Engineer: What surface does the binder cover on this target, a GRAM domain-containing protein from Bacillaceae?

Analyst: It lies across several strands and their adjoining loops, where hydrophobic side chains sit among polar and charged ones. The structures are computed rather than measured, as are the binding changes, which reflect how favorably each variant's modelled interface is rated.

Engineer: The target sequence is: MKETAVYDGLANVFKGKEAVGGKLYLTNDALIHKAHAANVQKEDVVIPLSEITGVTPKKSFMVLPNRLVVHTKDGQDFVFVVYKRDVWMEKLTNKLVVS

The starting design, a 94-residue minibinder, is: HMSPKELKKASDFVIEFIQFFSDLGVIFGQMIEDAKKEGNKKLVKEVKKIVKLSLDALILGLKLSESVIERAPEKKLIKRMAKKTLRMYENLLN

The two are predicted to dock like this:
């Protein structure tokens, strides 16, 4: 349920090699990317926290510490681009249920 | 004469180049939003100056890569990515 986001910000998510602009929301039970209305690719990405197995940092062009890789139980990785990536890492890590 | 392998490497670099500027755009966008929320008009202006310089660099890089882009196996994707990233920067400057 995404009734209240505890943290949010502008974010791209990669669909293949192409970035889709939007907003990333962390709720108590999910990580949700909502594409901007102007994007041709308007698909939301909804990742229940229970499906997340890990979150790892990634650098853009080997220098920008702005990418966040979310790993899921089915082996699918989601790559997000955010500002203050380390804050996102902290918020996500604090919410994750490792079982 | 560029071999197919060399052309693929060059086109992959162009893709990463565009992705880098797209990543920067997210950072700039959030910085502008945060500065506006704080009423810091000076910081908004300063970030937009950097955005403009970055846009100029993106445009120059795309011009320098034109022959690689036109010959790239992923030409259509690269052009779409470039167009989207250019629009992102134009929106940041508005």
């Amino acid at each position: 349920m995404k009734e209240t986001a505890v943290y949010d910000g502008l974010a791209n998510v990669f669909k293949g090699k192409e970035a889709v602009g939007g907003k990333l929301y962390l709720t108590n039970d999910a990580l949700i990317h909502k594409a901007h209305a102007a994007n041709v690719q308007k698909e939301d990405v909804v990742i229940p926290l229970s499906e997340i197995t890990g979150v790892t940092p990634k650098k853009s062009f080997m220098v920008l510490p702005n990418r966040l890789v979310v790993h899921t139980k089915d082996g699918q990785d989601f790559v997000f681009v955010v500002y203050k990536r380390d804050v996102w890492m902290e918020k996500l890590t604090n919410k994750l249920v490792v079982s | 004469h560029m071999s197919p392998k060399e052309l693929k490497k060059a086109s992959d670099f162009v893709i990463e180049f565009i992705q880098f500027f797209s990543d920067l755009g997210v950072i700039f966008g959030q910085m502008i939003e945060d500065a506006k929320k704080e009423g810091n008009k000076k910081l908004v202006k300063e970030v937009k100056k950097i955005v403009k310089l970055s846009l100029d660099a993106l445009i120059l890089g795309l011009k320098l890569s034109e022959s690689v882009i036109e010959r790239a196996p992923e030409k259509k994707l690269i052009k779409r990515m470039a167009k989207k990233t250019l629009r992102m920067y134009e929106n940041l400057l508005n």

How do they meet?

Analyst: The binder's first helix runs along the site, from target L10 and Y83 to the loop carrying F61. Its third helix and the loop before it face target K17 and E18. The starting design is the current lead for now.

Engineer: What happens with V26M, in the binder's first helix?

Analyst: It is predicted to bind worse. Binder V26 nestles against target L10, N12, V81 and V82, whereas the methionine design has no reliable docked arrangement. The longer side chain may not fit that space.

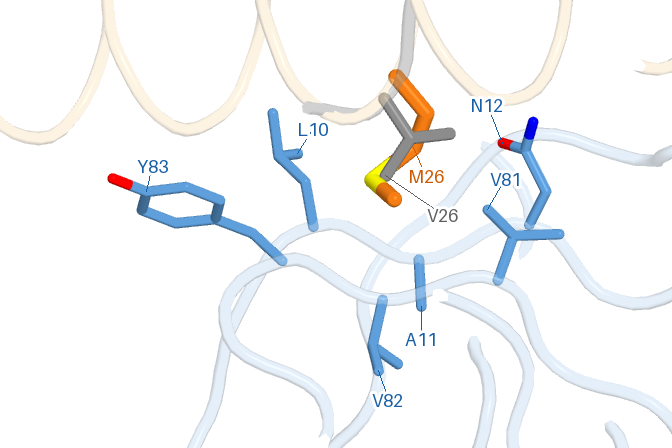
Binder V26M near target L10, N12, V81 and V82, with the old side chain gray, the new one orange and target residues blue. These views use one predicted model apiece and draw its polar contacts as dashes; the text follows the consensus of the predictions, so the two can differ.

Engineer: And L24V, on the same helix?

Analyst: That is predicted to be tolerated, with no gain. Leucine rests against target L64, which the shorter valine only grazes. Binder D23 also loses its hydrogen bond to target N66, and binder L77 its contact with target E18, at little apparent cost.

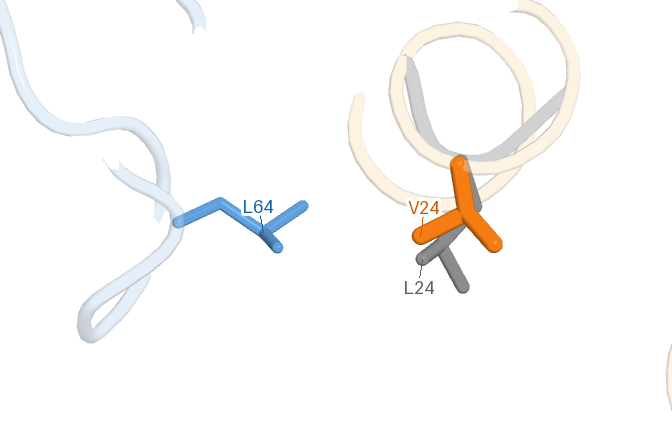
Binder L24V beside target L64.

Engineer: How does K84R fare in the third helix?

Analyst: The predicted effect is negative. Binder K84 lies against target E18, forms a salt bridge with it and hydrogen-bonds to the backbone of target A19. With arginine, the binder cannot be placed with confidence. The charge is unchanged, so the bulkier, flat tip may be the problem.

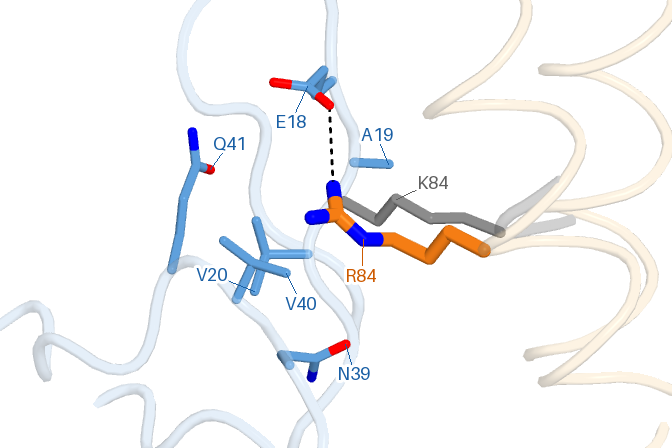
Binder K84R near target E18 and A19.

Engineer: What about E33L, late in the first helix?

Analyst: This design is predicted to bind better, and it becomes the current lead. Both side chains contact target L10, but leucine offers a wholly nonpolar surface where glutamate brings a charge. That probably makes it a better neighbor for another leucine.

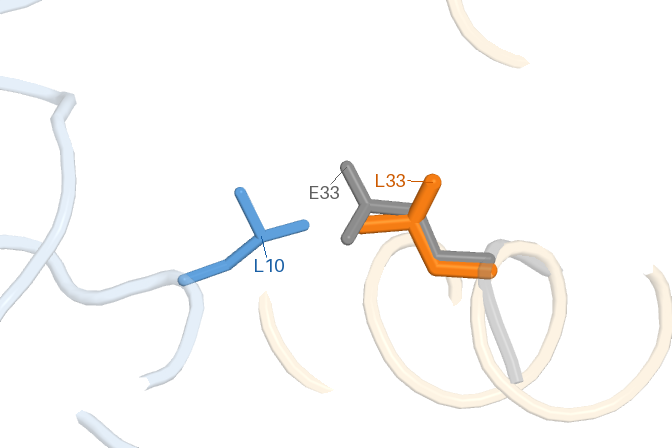
Binder E33L beside target L10.

Engineer: With L33 in place, what does E16F do in the first helix?

Analyst: Predicted binding stays about the same, so it is not kept. Phenylalanine touches target F61, as the glutamate does. Binder D34 gains a salt bridge to the target's K84, while binder F13 loses contact with target F61 and binder D23 stops packing against target S60. The new ring may just replace packing that F13 already supplies.

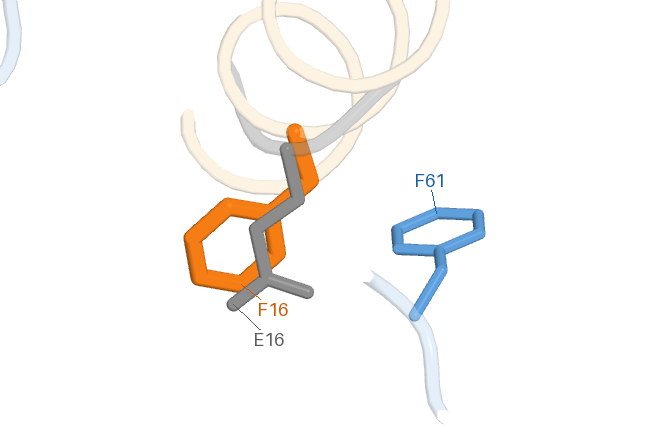
Binder E16F beside target F61.

Engineer: Back at binder position 24, how does L24H compare?

Analyst: It is predicted to be tolerated, and the current lead stands. Histidine keeps leucine's contact with target L64. Binder F20 picks up target M62, while binder D23 loses its hydrogen bonds to target S60 and N66 and its packing on S60. With valine also accepted, position 24 looks permissive.

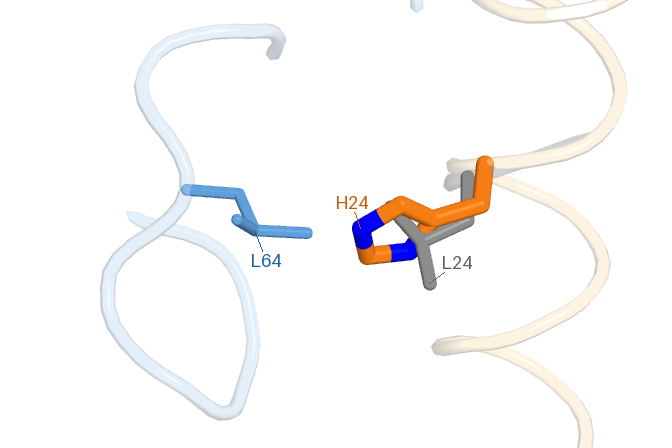
Binder L24H beside target L64.

Engineer: What is the result of L33R?

Analyst: The mutation is predicted to be damaging. Arginine gives up leucine's contact with target L10 and forms a salt bridge with target D8, but it also comes near the like charge of target K23. Binder V26 loses L10 too. Since leucine outranks both glutamate and arginine, nonpolar packing seems more valuable here than charge.

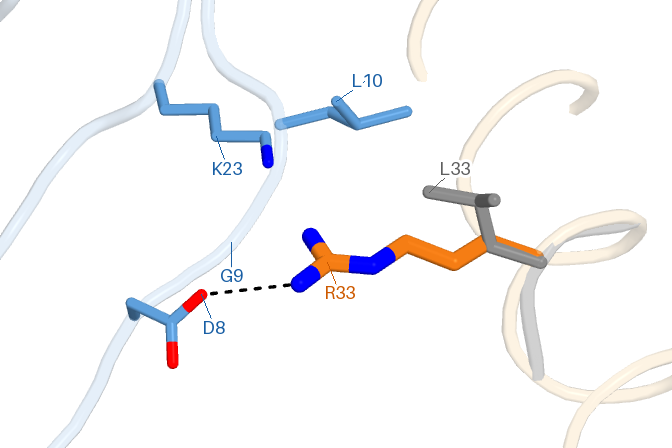
Binder L33R near target D8, L10 and K23.

Engineer: And D23H, midway along the first helix?

Analyst: It is predicted to bind far worse. Binder D23 forms a salt bridge with target R67, hydrogen-bonds to S60 and N66, and sits against V81. The histidine design yields no trustworthy binding arrangement. Losing the negative charge is a plausible cause, and the ring's bulk may add to it.

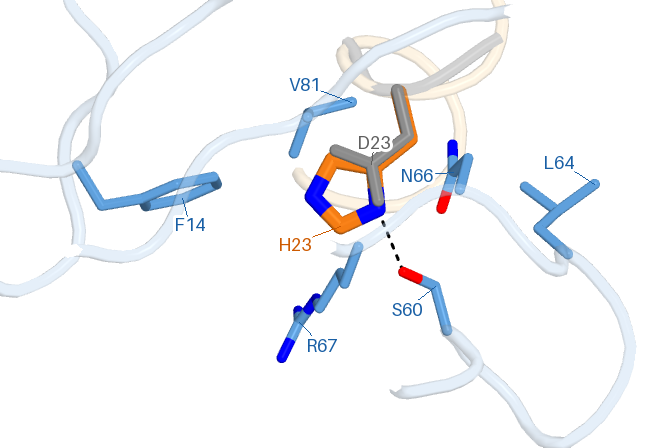
Binder D23H among target S60, N66, R67 and V81.

Engineer: How about Y89H, toward the end of the third helix?

Analyst: The predicted effect is positive, so the current lead now carries E33L+Y89H. Neither tyrosine nor histidine makes lasting contact with the target. Binder E74 gains packing against target K17, which could reflect a small shift within the binder, but the contacts do not really explain the improvement.

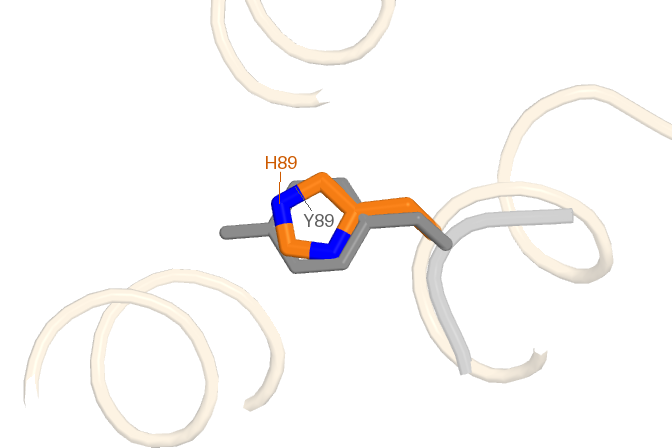
Binder Y89H, with no target residue close enough to be drawn.

Engineer: What does P4A do, near the binder's N-terminus?

Analyst: Its predicted effect is neutral, and proline stays. Neither residue engages the target consistently. Both are comfortable at the start of a helix, which may be why the swap matters little.

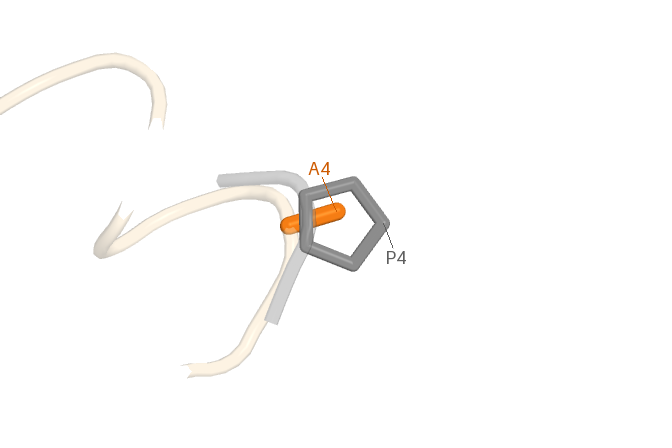
Binder P4A, with no target residue near enough to be shown.

Engineer: Returning to binder position 26, what about V26W?

Analyst: This one is predicted to be severely damaging. Valine's fit against target L10, N12, V81 and V82 gives way to a complex that cannot be modelled with confidence. Methionine is predicted to hurt and the larger tryptophan to hurt more, which suggests a tight limit on size.

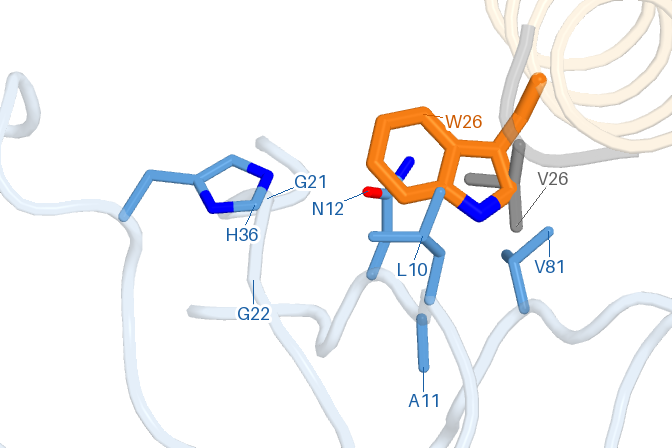
Binder V26W near target L10, A11, N12 and V81.

Engineer: How does D23T turn out?

Analyst: It is predicted to bind worse. Threonine keeps the contact with target V81 but loses aspartate's hydrogen bonds and its salt bridge to target R67. Binder F13, L24 and I27 also lose packing, and new contacts from binder S22, V26 and D34 do not compensate. Both replacements at 23 remove the negative charge, so pairing with R67 is probably important.

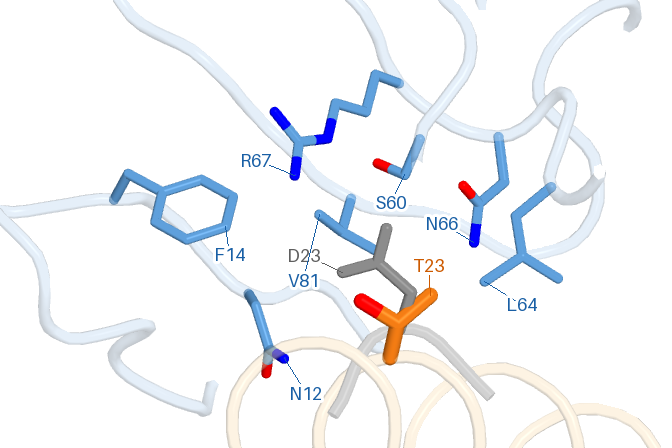
Binder D23T among target S60, N66, R67 and V81.

Engineer: And its neighbor on the binder, with S22H?

Analyst: The predicted effect is strongly negative. Histidine hydrogen-bonds to target N12, as serine does, and adds contact with target A19. Binder M81 gains contact with target E18, while binder D23 loses its packing on target S60. The ring may be too large for the helix to seat well, though the contacts alone do not account for such a drop.

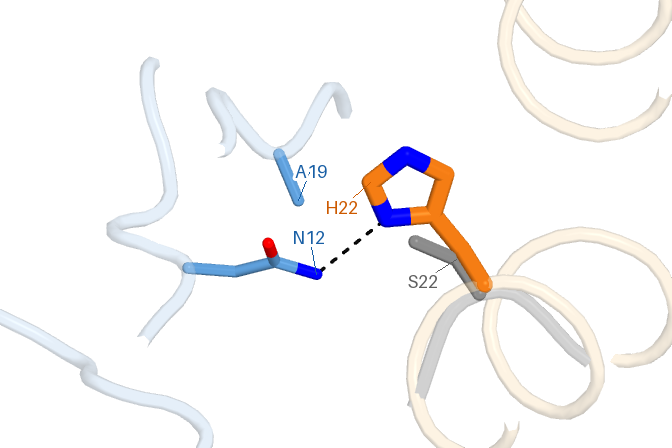
Binder S22H beside target N12 and A19.

Engineer: What comes of R80Q, in the third helix?

Analyst: That design is predicted to bind worse. Binder R80 lies along target E18 and forms a salt bridge with it, while glutamine holds no stable contact with the target. Being shorter and neutral, it probably lacks both the reach and the attraction.

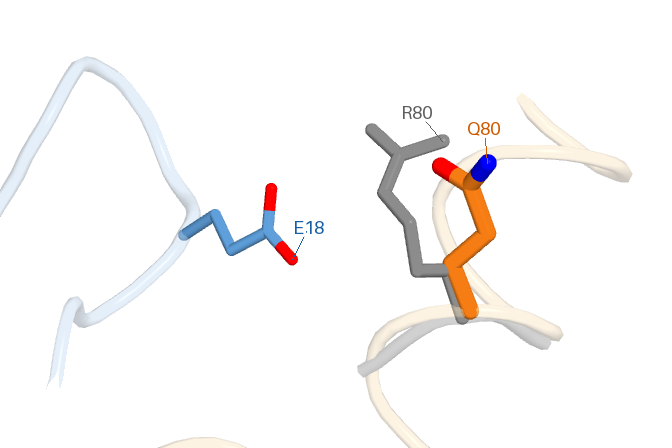
Binder R80Q beside target E18.

Engineer: How does I27V do, in the first helix?

Analyst: It is predicted to be tolerated but brings no advantage, so isoleucine stays. In the current lead, binder I27 touches target L64, N66 and Y83. Valine, a carbon smaller, keeps only Y83, suggesting that the other contacts contribute little.

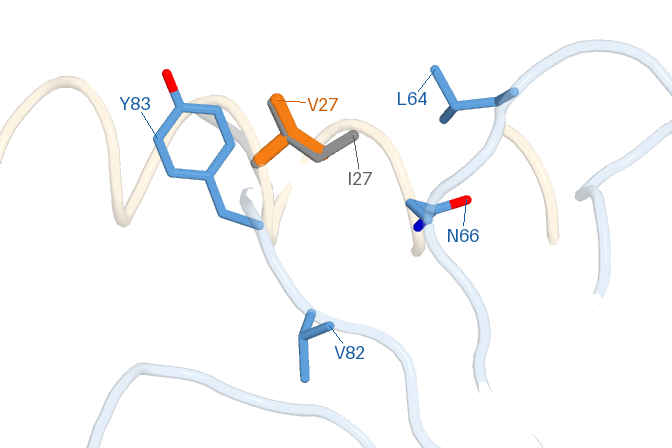
Binder I27V near target L64, N66 and Y83.

Engineer: What about F20D, also in the first helix?

Analyst: It is predicted to be advantageous and becomes the current lead. Phenylalanine rests on target S60, F61 and L64. Aspartate lies against target S60, F61 and M62, hydrogen-bonds to S60 and to the backbone of F61 and M62, and forms a salt bridge with R67. Binder D23 gives up S60, while binder F21 gains contact with target M62 and binder V26 with target A11. The loop looks hydrophobic, but its backbone NH groups and the nearby arginine apparently suit a carboxylate better than a ring.

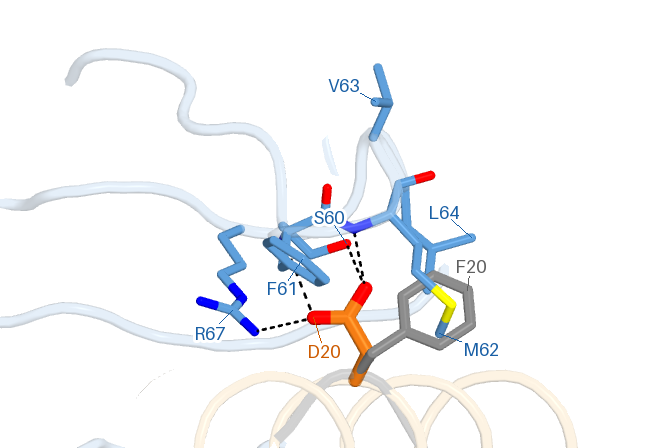
Binder F20D among target S60, F61, M62, L64 and R67.

Engineer: Which design is best overall?

Analyst: The one carrying F20D+E33L+Y89H. It is predicted to bind far better than the starting design, and its interface is modelled with confidence. Its sequence is: HMSPKELKKASDFVIEFIQDFSDLGVIFGQMILDAKKEGNKKLVKEVKKIVKLSLDALILGLKLSESVIERAPEKKLIKRMAKKTLRMHENLLN

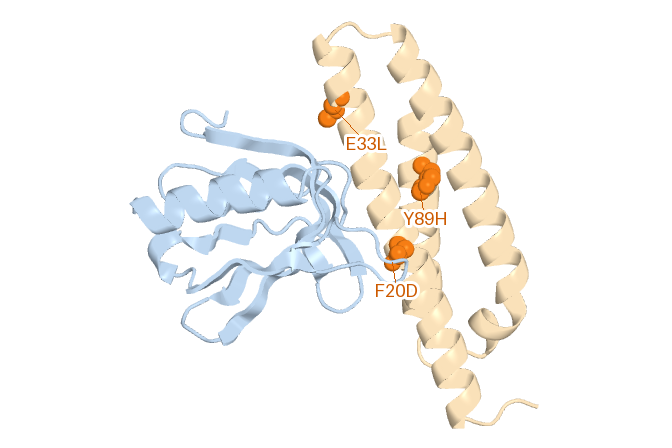
The whole final complex, with the target pale blue, the binder pale orange and the side chains that differ from the start as orange spheres.

Engineer: So what does this target want from a binder?

Analyst: The predictions favor aspartates at binder positions 20 and 23, both paired with target R67, with D20 also hydrogen-bonding to the loop from target S60 to M62. They favor a small serine at 22 beside target N12, a compact valine at 26 against target L10, V81 and V82, and leucine at 33 on target L10. On the third helix, they prefer arginine at 80 and lysine at 84, both meeting target E18. Histidine at 89 is favored for reasons that remain unclear, while positions 4, 16, 24 and 27 accept the substitutions tried.

They argue against bulk at binder positions 22 and 26, removing the charge at 23 or 80, a charged side chain at 33, and treating arginine as interchangeable with lysine at 84.